# Replacements in an antibody Fv against YdaF

The target was the bacterial ribosomal N-acetyltransferase YdaF: MPVPVLETPQLCLYPLVPEDAPAVQALFPQWGIVRFLSDVVPWPYPADGAQRFICDVVQPDVAAGRGWYWSIRHKRQPADLIGVISLHDREDENRGFWIAPPWQRQGLATQACACVTAFWFEVLQKPRLRVYKAIDNVASVKISEHSGMRQIGMTDKRYVSGVLPTQVWEITREEWMQLH

The starting heavy (HC) and light (LC) chains, each numbered sequentially: VH: QVQLQQSDAELVKPGASVKISCKASGYQFSIKLMHWVKQKPEQGLEWIGYILPYNGNTKYNEKFKGKATLTADKSSSTAYMQLNSLTSEDSAVYFCKMHRPHYWGQGTTLTVSS VL: DIVMTQSQKFMSTSLGNRVSVTCKASQNIKKGLAWFQQKPGQSPKTLIYSASKRHSGVPDRFTGSGSGTDFTLTINNVQSEDLAEYFCQQKLNDQLTFGGGTKLEIK

The two are predicted to dock like this:
Amino acid sequence: MPVPVLETPQLCLYPLVPEDAPAVQALFPQWGIVRFLSDVVPWPYPADGAQRFICDVVQPDVAAGRGWYWSIRHKRQPADLIGVISLHDREDENRGFWIAPPWQRQGLATQACACVTAFWFEVLQKPRLRVYKAIDNVASVKISEHSGMRQIGMTDKRYVSGVLPTQVWEITREEWMQLH
Amino acid sequence: QVQLQQSDAELVKPGASVKISCKASGYQFSIKLMHWVKQKPEQGLEWIGYILPYNGNTKYNEKFKGKATLTADKSSSTAYMQLNSLTSEDSAVYFCKMHRPHYWGQGTTLTVSS
Amino acid sequence: DIVMTQSQKFMSTSLGNRVSVTCKASQNIKKGLAWFQQKPGQSPKTLIYSASKRHSGVPDRFTGSGSGTDFTLTINNVQSEDLAEYFCQQKLNDQLTFGGGTKLEIK
Repeated sequence: MPVPVLETPQLCLYPLVPEDAPAVQALFPQWGIVRFLSDVVPWPYPADGAQRFICDVVQPDVAAGRGWYWSIRHKRQPADLIGVISLHDREDENRGFWIAPPWQRQGLATQACACVTAFWFEVLQKPRLRVYKAIDNVASVKISEHSGMRQIGMTDKRYVSGVLPTQVWEITREEWMQLH
Repeated sequence: QVQLQQSDAELVKPGASVKISCKASGYQFSIKLMHWVKQKPEQGLEWIGYILPYNGNTKYNEKFKGKATLTADKSSSTAYMQLNSLTSEDSAVYFCKMHRPHYWGQGTTLTVSS
Repeated sequence: DIVMTQSQKFMSTSLGNRVSVTCKASQNIKKGLAWFQQKPGQSPKTLIYSASKRHSGVPDRFTGSGSGTDFTLTINNVQSEDLAEYFCQQKLNDQLTFGGGTKLEIK
């Protein structure tokens, strides 16, 4: 099944495609974006990093039906990619996102997360969603709290910025469907 | 704005079949569950089932298995419910309803009369 | 199956009064409850979702409260257009179940 276009009140989420690589390459290699991302992100970021990510990670995941990736775009400027949000069919770390710094702290991440979480539970009918959030990533922790997720544990995780104490948050499909 | 427009009232004979439509607009039809609900006077509201147009998956109230068949056409953003082997017990108003947000169609009155 | 019970089938009141419609779930549904208004010959209209959140365009004299198994729809300053039947609904596991309804009348 193809990755669909999704919409929120302020955003369009378009399937992430190779033509997006220049925009990702221009925005993603910023400390304010990468410092709370997994250490699988190479740092310093390679000049072809976005192209390799889309072609070698995104496209195979989509083709195999184990990943879904969107460019985030504001409806006032839909030609401009401002971030990426993704879903991953695996045991843990089922949702990830980043938004370019000028667009942060405007409630856009909350809208995007709610939108793809609805897709995860209603369309993909997955049984649960788990996310890992560094304690110091206060904005991301608040998104989990606001969405009705439960903290189920703590762990250490390696980020681009180092090993950080990390909360594990979960919501089940039954919990989500009752609240939405 | 979200709108669910149902087909017109039907008068049919016992033993016949009928197909009720629900045309959706104002949202992305393919990714939202569409429910069907039966209402008889003084008997309240009774869930029939849902369809997810994205992949055609359905779920039915056990009471309506074999009675109702739910389908969807993504290209026309239209959900359908077929009711078979009609009896007077099937005379009711039938609604389509989005799972979320909570929007209702205007209802389709079915009268089964000999 | 989850049974939704509205113990009062009929309620009578006067214009301007406050009324409360109750709904009980047979098991814990947290805040997964919606309230609908239905006037004769019309489709249901959504008033409240997630137990207490007002649907778009619904006057603030309608409020919802409760969680778990006990839920209340409160109508303050009852108006003539509020004469209707009121239903609660839950949607565990994508199945819908409805309360039996409460008809609000004016004396």

Every structure and binding outcome here was computed, not measured.

## HC glutamine 28 to leucine, LC isoleucine 29 to asparagine

HC Gln28, in CDR-H1, hydrogen-bonded to the target's Val5 backbone, while LC Ile29, in CDR-L1, grazed target Gln178. Against the starting design, this variant was predicted to bind far more weakly. No reliable pose emerged, leaving the cause uncertain, although leucine cannot make glutamine's side-chain hydrogen bond.

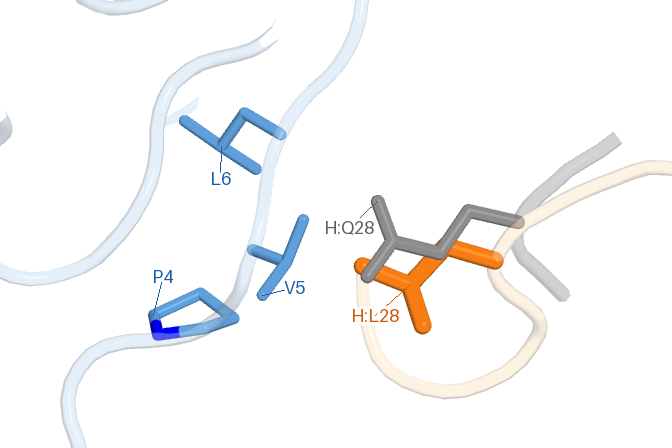
HC glutamine 28 to leucine near target Pro4, Val5 and Leu6, with old side chains gray, new ones orange and target residues blue. Dashes in these pictures mark polar contacts in a single prediction; the discussion ignores those that don't recur across predictions.

## HC leucine 33 to proline, LC lysine 91 to tyrosine

HC Leu33 barely reached target Met177, and LC Lys91, in CDR-L3, hydrogen-bonded to the target's His180 backbone. The replacements appeared to improve predicted binding greatly, and this variant became the running best.

LC Tyr91 kept the bond and added ring packing against that histidine. HC Pro33 rested on target Glu122, which gained a salt bridge from HC Lys32. Proline may have steadied the loop, but either replacement could have been responsible.

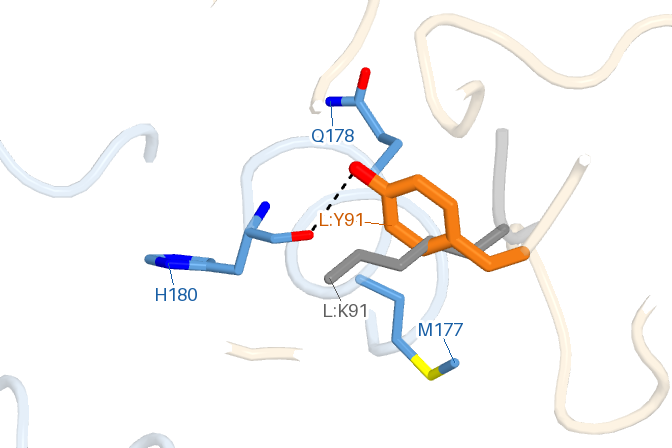
LC lysine 91 to tyrosine near target Met177, Gln178 and His180.

## HC histidine 99 to arginine, HC arginine 100 to tyrosine

In CDR-H3, His99 grazed target Glu122, while Arg100 salt-bridged it and packed against target Trp176, Met177 and His180. The predictions flagged an affinity gain, and both replacements were kept.

HC Arg99 took over the salt bridge, packed on target Met177 and hydrogen-bonded to the Met177 and His180 backbones. HC Tyr100 lay against that histidine. The positive charge seemed better placed at 99, where it also reached backbone oxygens.

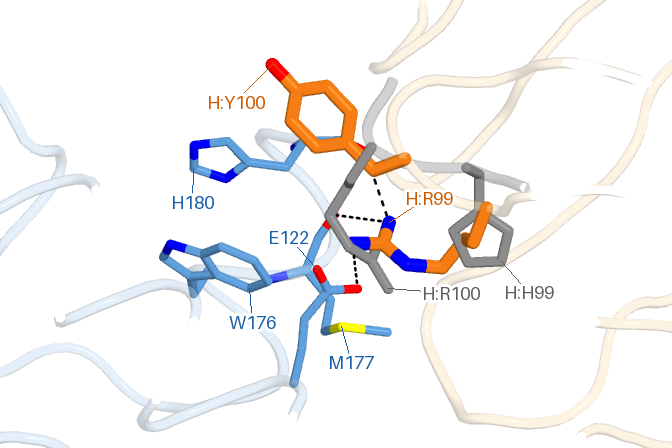
HC histidine 99 to arginine and arginine 100 to tyrosine near target Glu122, Trp176, Met177 and His180.

## HC glutamine 28 to threonine, HC isoleucine 31 to phenylalanine

HC Gln28 hydrogen-bonded to the backbone of target Val5 and Glu7, and HC Ile31 packed against target Pro4, Leu6 and Val123. Versus the running best, the variant was predicted to bind more weakly.

HC Thr28 made no lasting contact, and the larger Phe31 found no new partners. Losing glutamine's reach was a plausible cause.

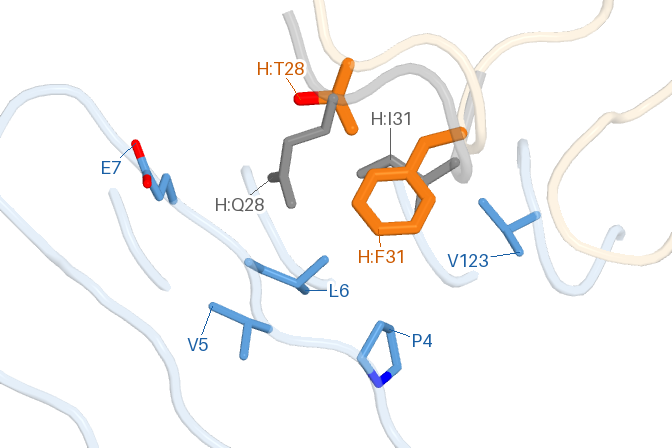
HC glutamine 28 to threonine and isoleucine 31 to phenylalanine near target Pro4, Val5, Leu6, Glu7 and Val123.

## HC histidine 102 to aspartate, LC serine 50 to proline

HC His102 hydrogen-bonded to the target's His180 backbone. LC Ser50, in CDR-L2, bonded to the backbone of target Gln178 and packed on Leu179. The pair appeared to impair modelled binding severely.

HC Asp102 lost steady contact, and LC Pro50 only brushed target Gln178. Neither readily donates hydrogen bonds, which probably suited this exposed backbone poorly.

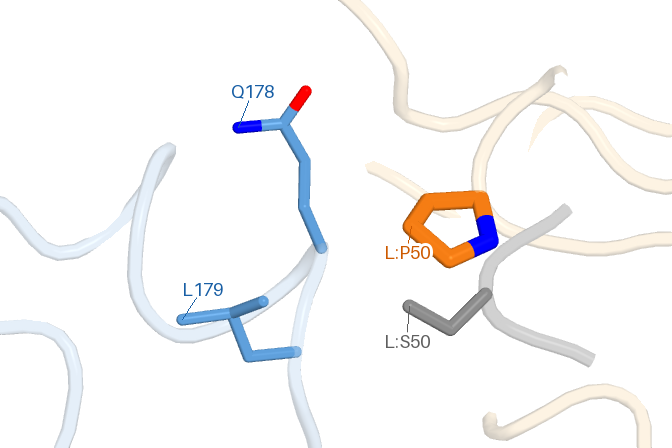
LC serine 50 to proline near target Gln178 and Leu179.

## HC glutamine 28 to threonine, HC lysine 32 to tyrosine

HC Gln28 held the backbone of target Val5 and Glu7, and HC Lys32 salt-bridged target Glu122. The predictions flagged a large affinity loss.

HC Thr28 kept the Glu7 bond and packed on target Leu6, while HC Tyr32 settled against target Ala118. HC Tyr50 also lost its bond to target Gln125, suggesting a wider shift that could not be assigned to either replacement.

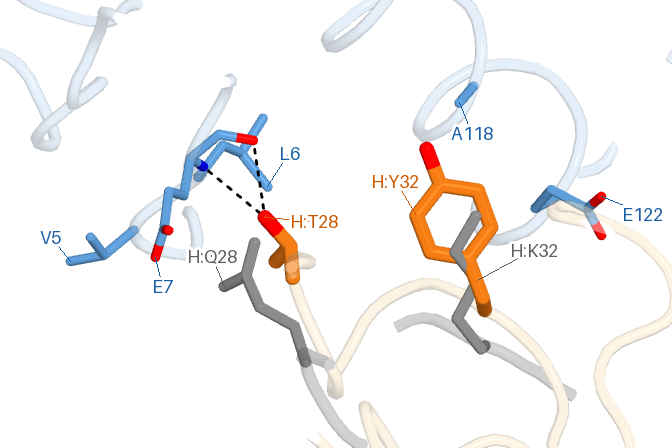
HC glutamine 28 to threonine and lysine 32 to tyrosine near target Val5, Leu6, Glu7, Ala118 and Glu122.

## LC lysine 31 to arginine, LC aspartate 94 to lysine

LC Lys31 made a backbone hydrogen bond with target Gln178, and LC Asp94 salt-bridged target Arg173. Compared with the running best, expected binding was much weaker.

LC Arg31 retained the bond and added packing. LC Lys94 hydrogen-bonded to target Gln125 but lay against Arg173, so trading attraction for like-charge repulsion was the likelier problem.

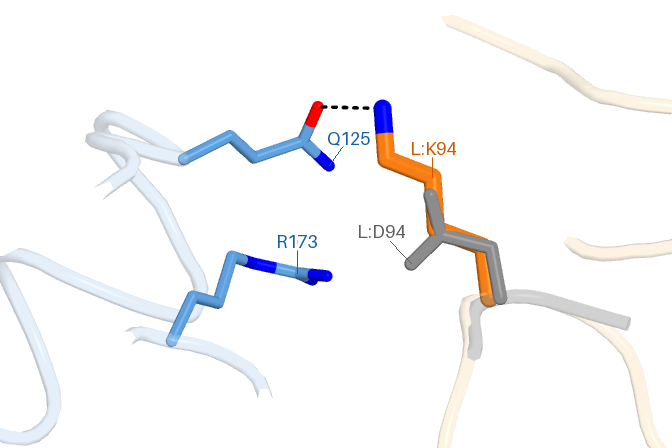
LC aspartate 94 to lysine near target Gln125 and Arg173.

## HC proline 33 to leucine, HC tyrosine 100 to arginine

Both replacements restored starting residues. HC Pro33 now only skimmed target Glu122, and HC Tyr100 packed on target His180. The pair appeared to impair predicted binding greatly.

HC Leu33 grazed target Gln125. HC Arg100 regained its salt bridge to target Glu122 and packed on Trp176 and His180, but LC Tyr49 and Ser50 lost packing on the target's tail. Adjacent arginines may have crowded the site, or the loop may have needed proline.

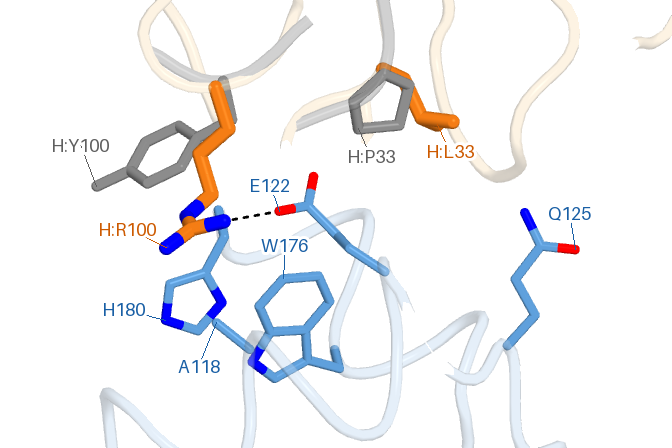
HC proline 33 to leucine and tyrosine 100 to arginine near target Ala118, Glu122, Gln125, Trp176 and His180.

## HC tyrosine 50 to leucine, LC tyrosine 49 to leucine

HC Tyr50, in CDR-H2, hydrogen-bonded to target Gln125, and the framework residue LC Tyr49 packed on target His180. The calculations flagged an affinity loss.

Neither leucine held a steady contact, probably because leucine lacks tyrosine's length, flat ring and hydroxyl.

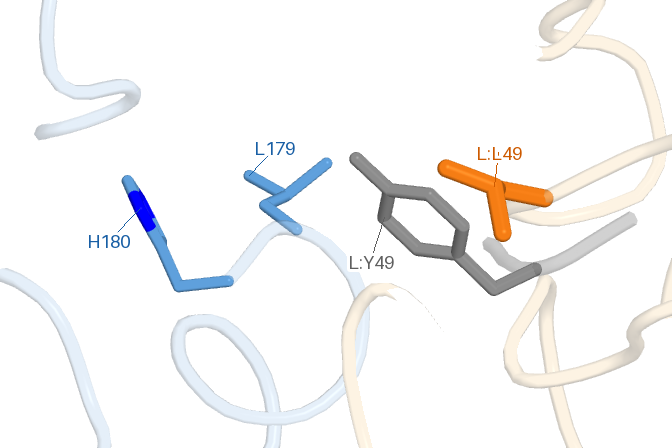
LC tyrosine 49 to leucine near target Leu179 and His180.

## HC lysine 32 to tyrosine, HC leucine 52 to serine

HC Lys32 salt-bridged target Glu122, and HC Leu52 packed on target Val123. Versus the running best, the variant was predicted to bind more tightly, and it took over that role.

HC Tyr32 covered both target residues, while HC Ser52 made no stable contact. Nearby, HC Tyr54 gained a hydrogen bond to target Trp68 and packing on Leu124. The small serine may have made room for the rings. Since HC Tyr32 had fared badly alongside Thr28, its value apparently depended on its neighbors.

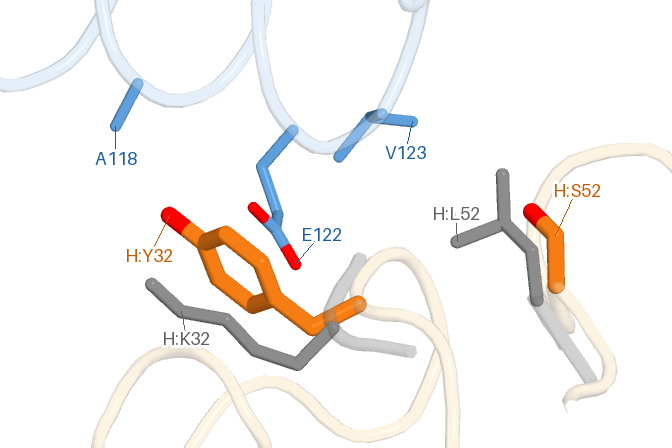
HC lysine 32 to tyrosine and leucine 52 to serine near target Ala118, Glu122 and Val123.

## LC lysine 31 to asparagine, LC tyrosine 91 to threonine

LC Lys31 packed on target Gln178 and made a backbone hydrogen bond with it, while LC Tyr91 packed on target His180. The replacements appeared to leave predicted binding about the same and were not kept.

LC Asn31 preserved the backbone bond, and LC Thr91 merely brushed target Met177 and Gln178. The lost packing was either dispensable here or offset by new HC contacts.

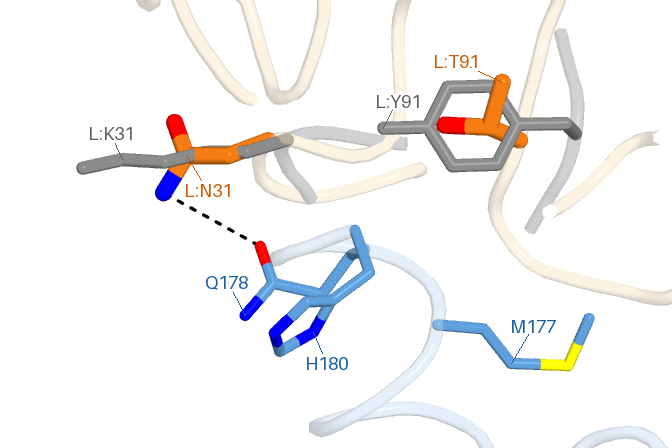
LC lysine 31 to asparagine and tyrosine 91 to threonine near target Met177, Gln178 and His180.

## HC arginine 99 to phenylalanine, LC tyrosine 49 to glycine

HC Arg99 salt-bridged target Glu122, packed on Met177 and bonded to the His180 backbone. LC Tyr49 lay against the same histidine. The predictions flagged a large affinity loss.

HC Phe99 kept only the methionine packing, and LC Gly49 scarcely touched the histidine. Removing both polar anchoring and a supporting ring probably loosened the hold on the target's tail.

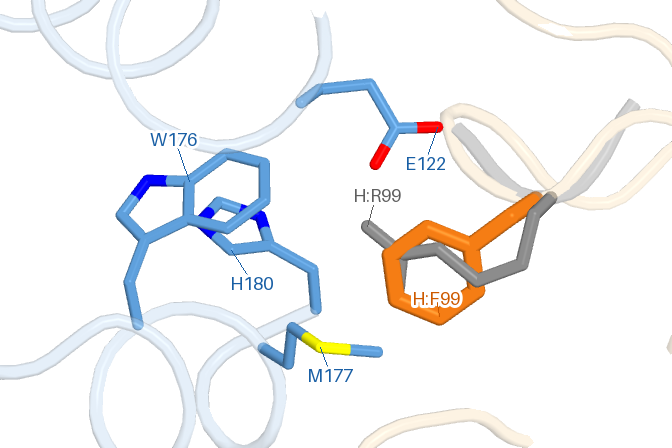
HC arginine 99 to phenylalanine near target Glu122, Trp176, Met177 and His180.

## HC arginine 99 to asparagine, LC tyrosine 91 to glutamine

HC Arg99 linked target Glu122, Met177 and His180, and LC Tyr91 packed on the last of these. Against the running best, modelled binding was weaker.

HC Asn99, short and neutral, barely reached those partners, while LC Gln91 bonded to the target's Met177 backbone. Because a variant with LC Thr91 had held level, losing arginine was the likelier cause.

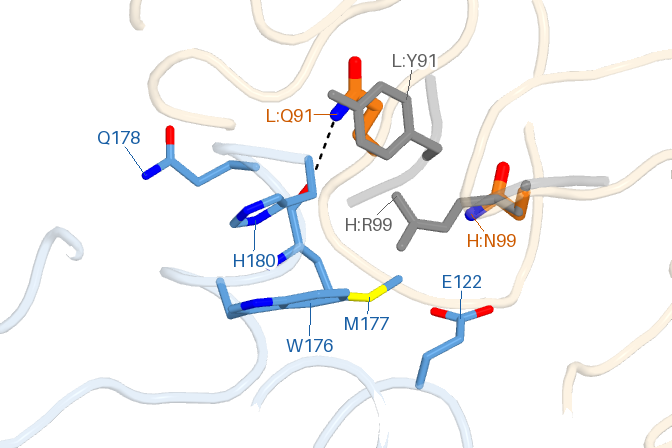
HC arginine 99 to asparagine and LC tyrosine 91 to glutamine near target Glu122, Trp176, Met177, Gln178 and His180.

## HC tyrosine 32 to glutamate, HC tyrosine 54 to phenylalanine

HC Tyr32 covered target Glu122 and Val123. HC Tyr54 packed among target Met1, Pro4, Phe119, Val123 and Leu124, hydrogen-bonding to Trp68 and the Pro2 backbone. The pair appeared to impair predicted binding severely.

The complex could not be modelled confidently. HC Glu32 may have repelled target Glu122, and HC Phe54 lacked the hydrogen-bonding hydroxyl.

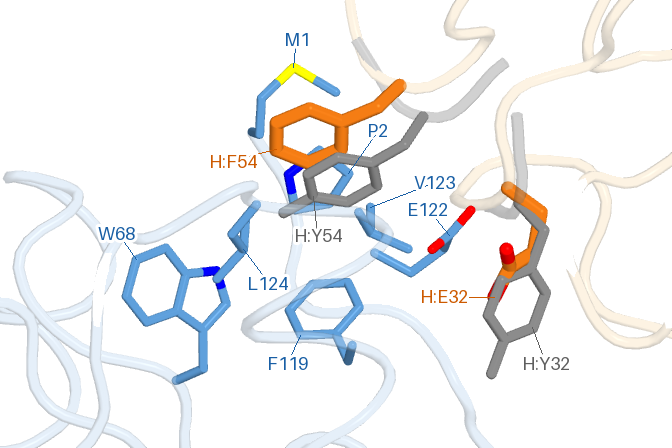
HC tyrosine 32 to glutamate and tyrosine 54 to phenylalanine, overlaid on the earlier pose near target Met1, Pro2, Trp68, Phe119, Glu122, Val123 and Leu124.

## The overall best design and what YdaF wants

The best design carried HC Tyr32, Pro33, Ser52, Arg99 and Tyr100 with LC Tyr91. It had a confidently modelled interface and was predicted to bind far better than the start.

Its sequences: VH: QVQLQQSDAELVKPGASVKISCKASGYQFSIYPMHWVKQKPEQGLEWIGYISPYNGNTKYNEKFKGKATLTADKSSSTAYMQLNSLTSEDSAVYFCKMRYPHYWGQGTTLTVSS VL: DIVMTQSQKFMSTSLGNRVSVTCKASQNIKKGLAWFQQKPGQSPKTLIYSASKRHSGVPDRFTGSGSGTDFTLTINNVQSEDLAEYFCQQYLNDQLTFGGGTKLEIK

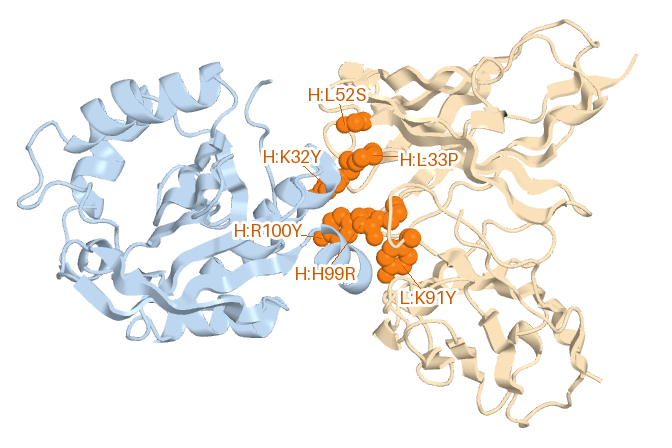
The final complex, with the target pale blue, the binder pale orange and side chains differing from the start as orange spheres.

Replacements came in pairs, so individual preferences remained inferences. Around the target's N-terminus and Val123, the predictions favored a long hydrogen-bonding glutamine at HC 28, tyrosine at HC 54, and HC Tyr32 paired with a small Ser52, with HC Tyr50 reaching target Gln125.

Between target Glu122 and the C-terminal tail, they favored arginine at HC 99, with HC Pro33 nearby. The tail suited aromatic rings at HC 100 and LC 49 and hydrogen-bond donors at HC 102 and LC 50, while LC 31 and 91 seemed more tolerant. Target Arg173 suited an acidic LC 94.

The predictions argued against placing like charges beside target Glu122 or Arg173, shrinking HC Arg99 or the tyrosines at HC 50 and LC 49, and removing the donors that held the target's exposed backbone.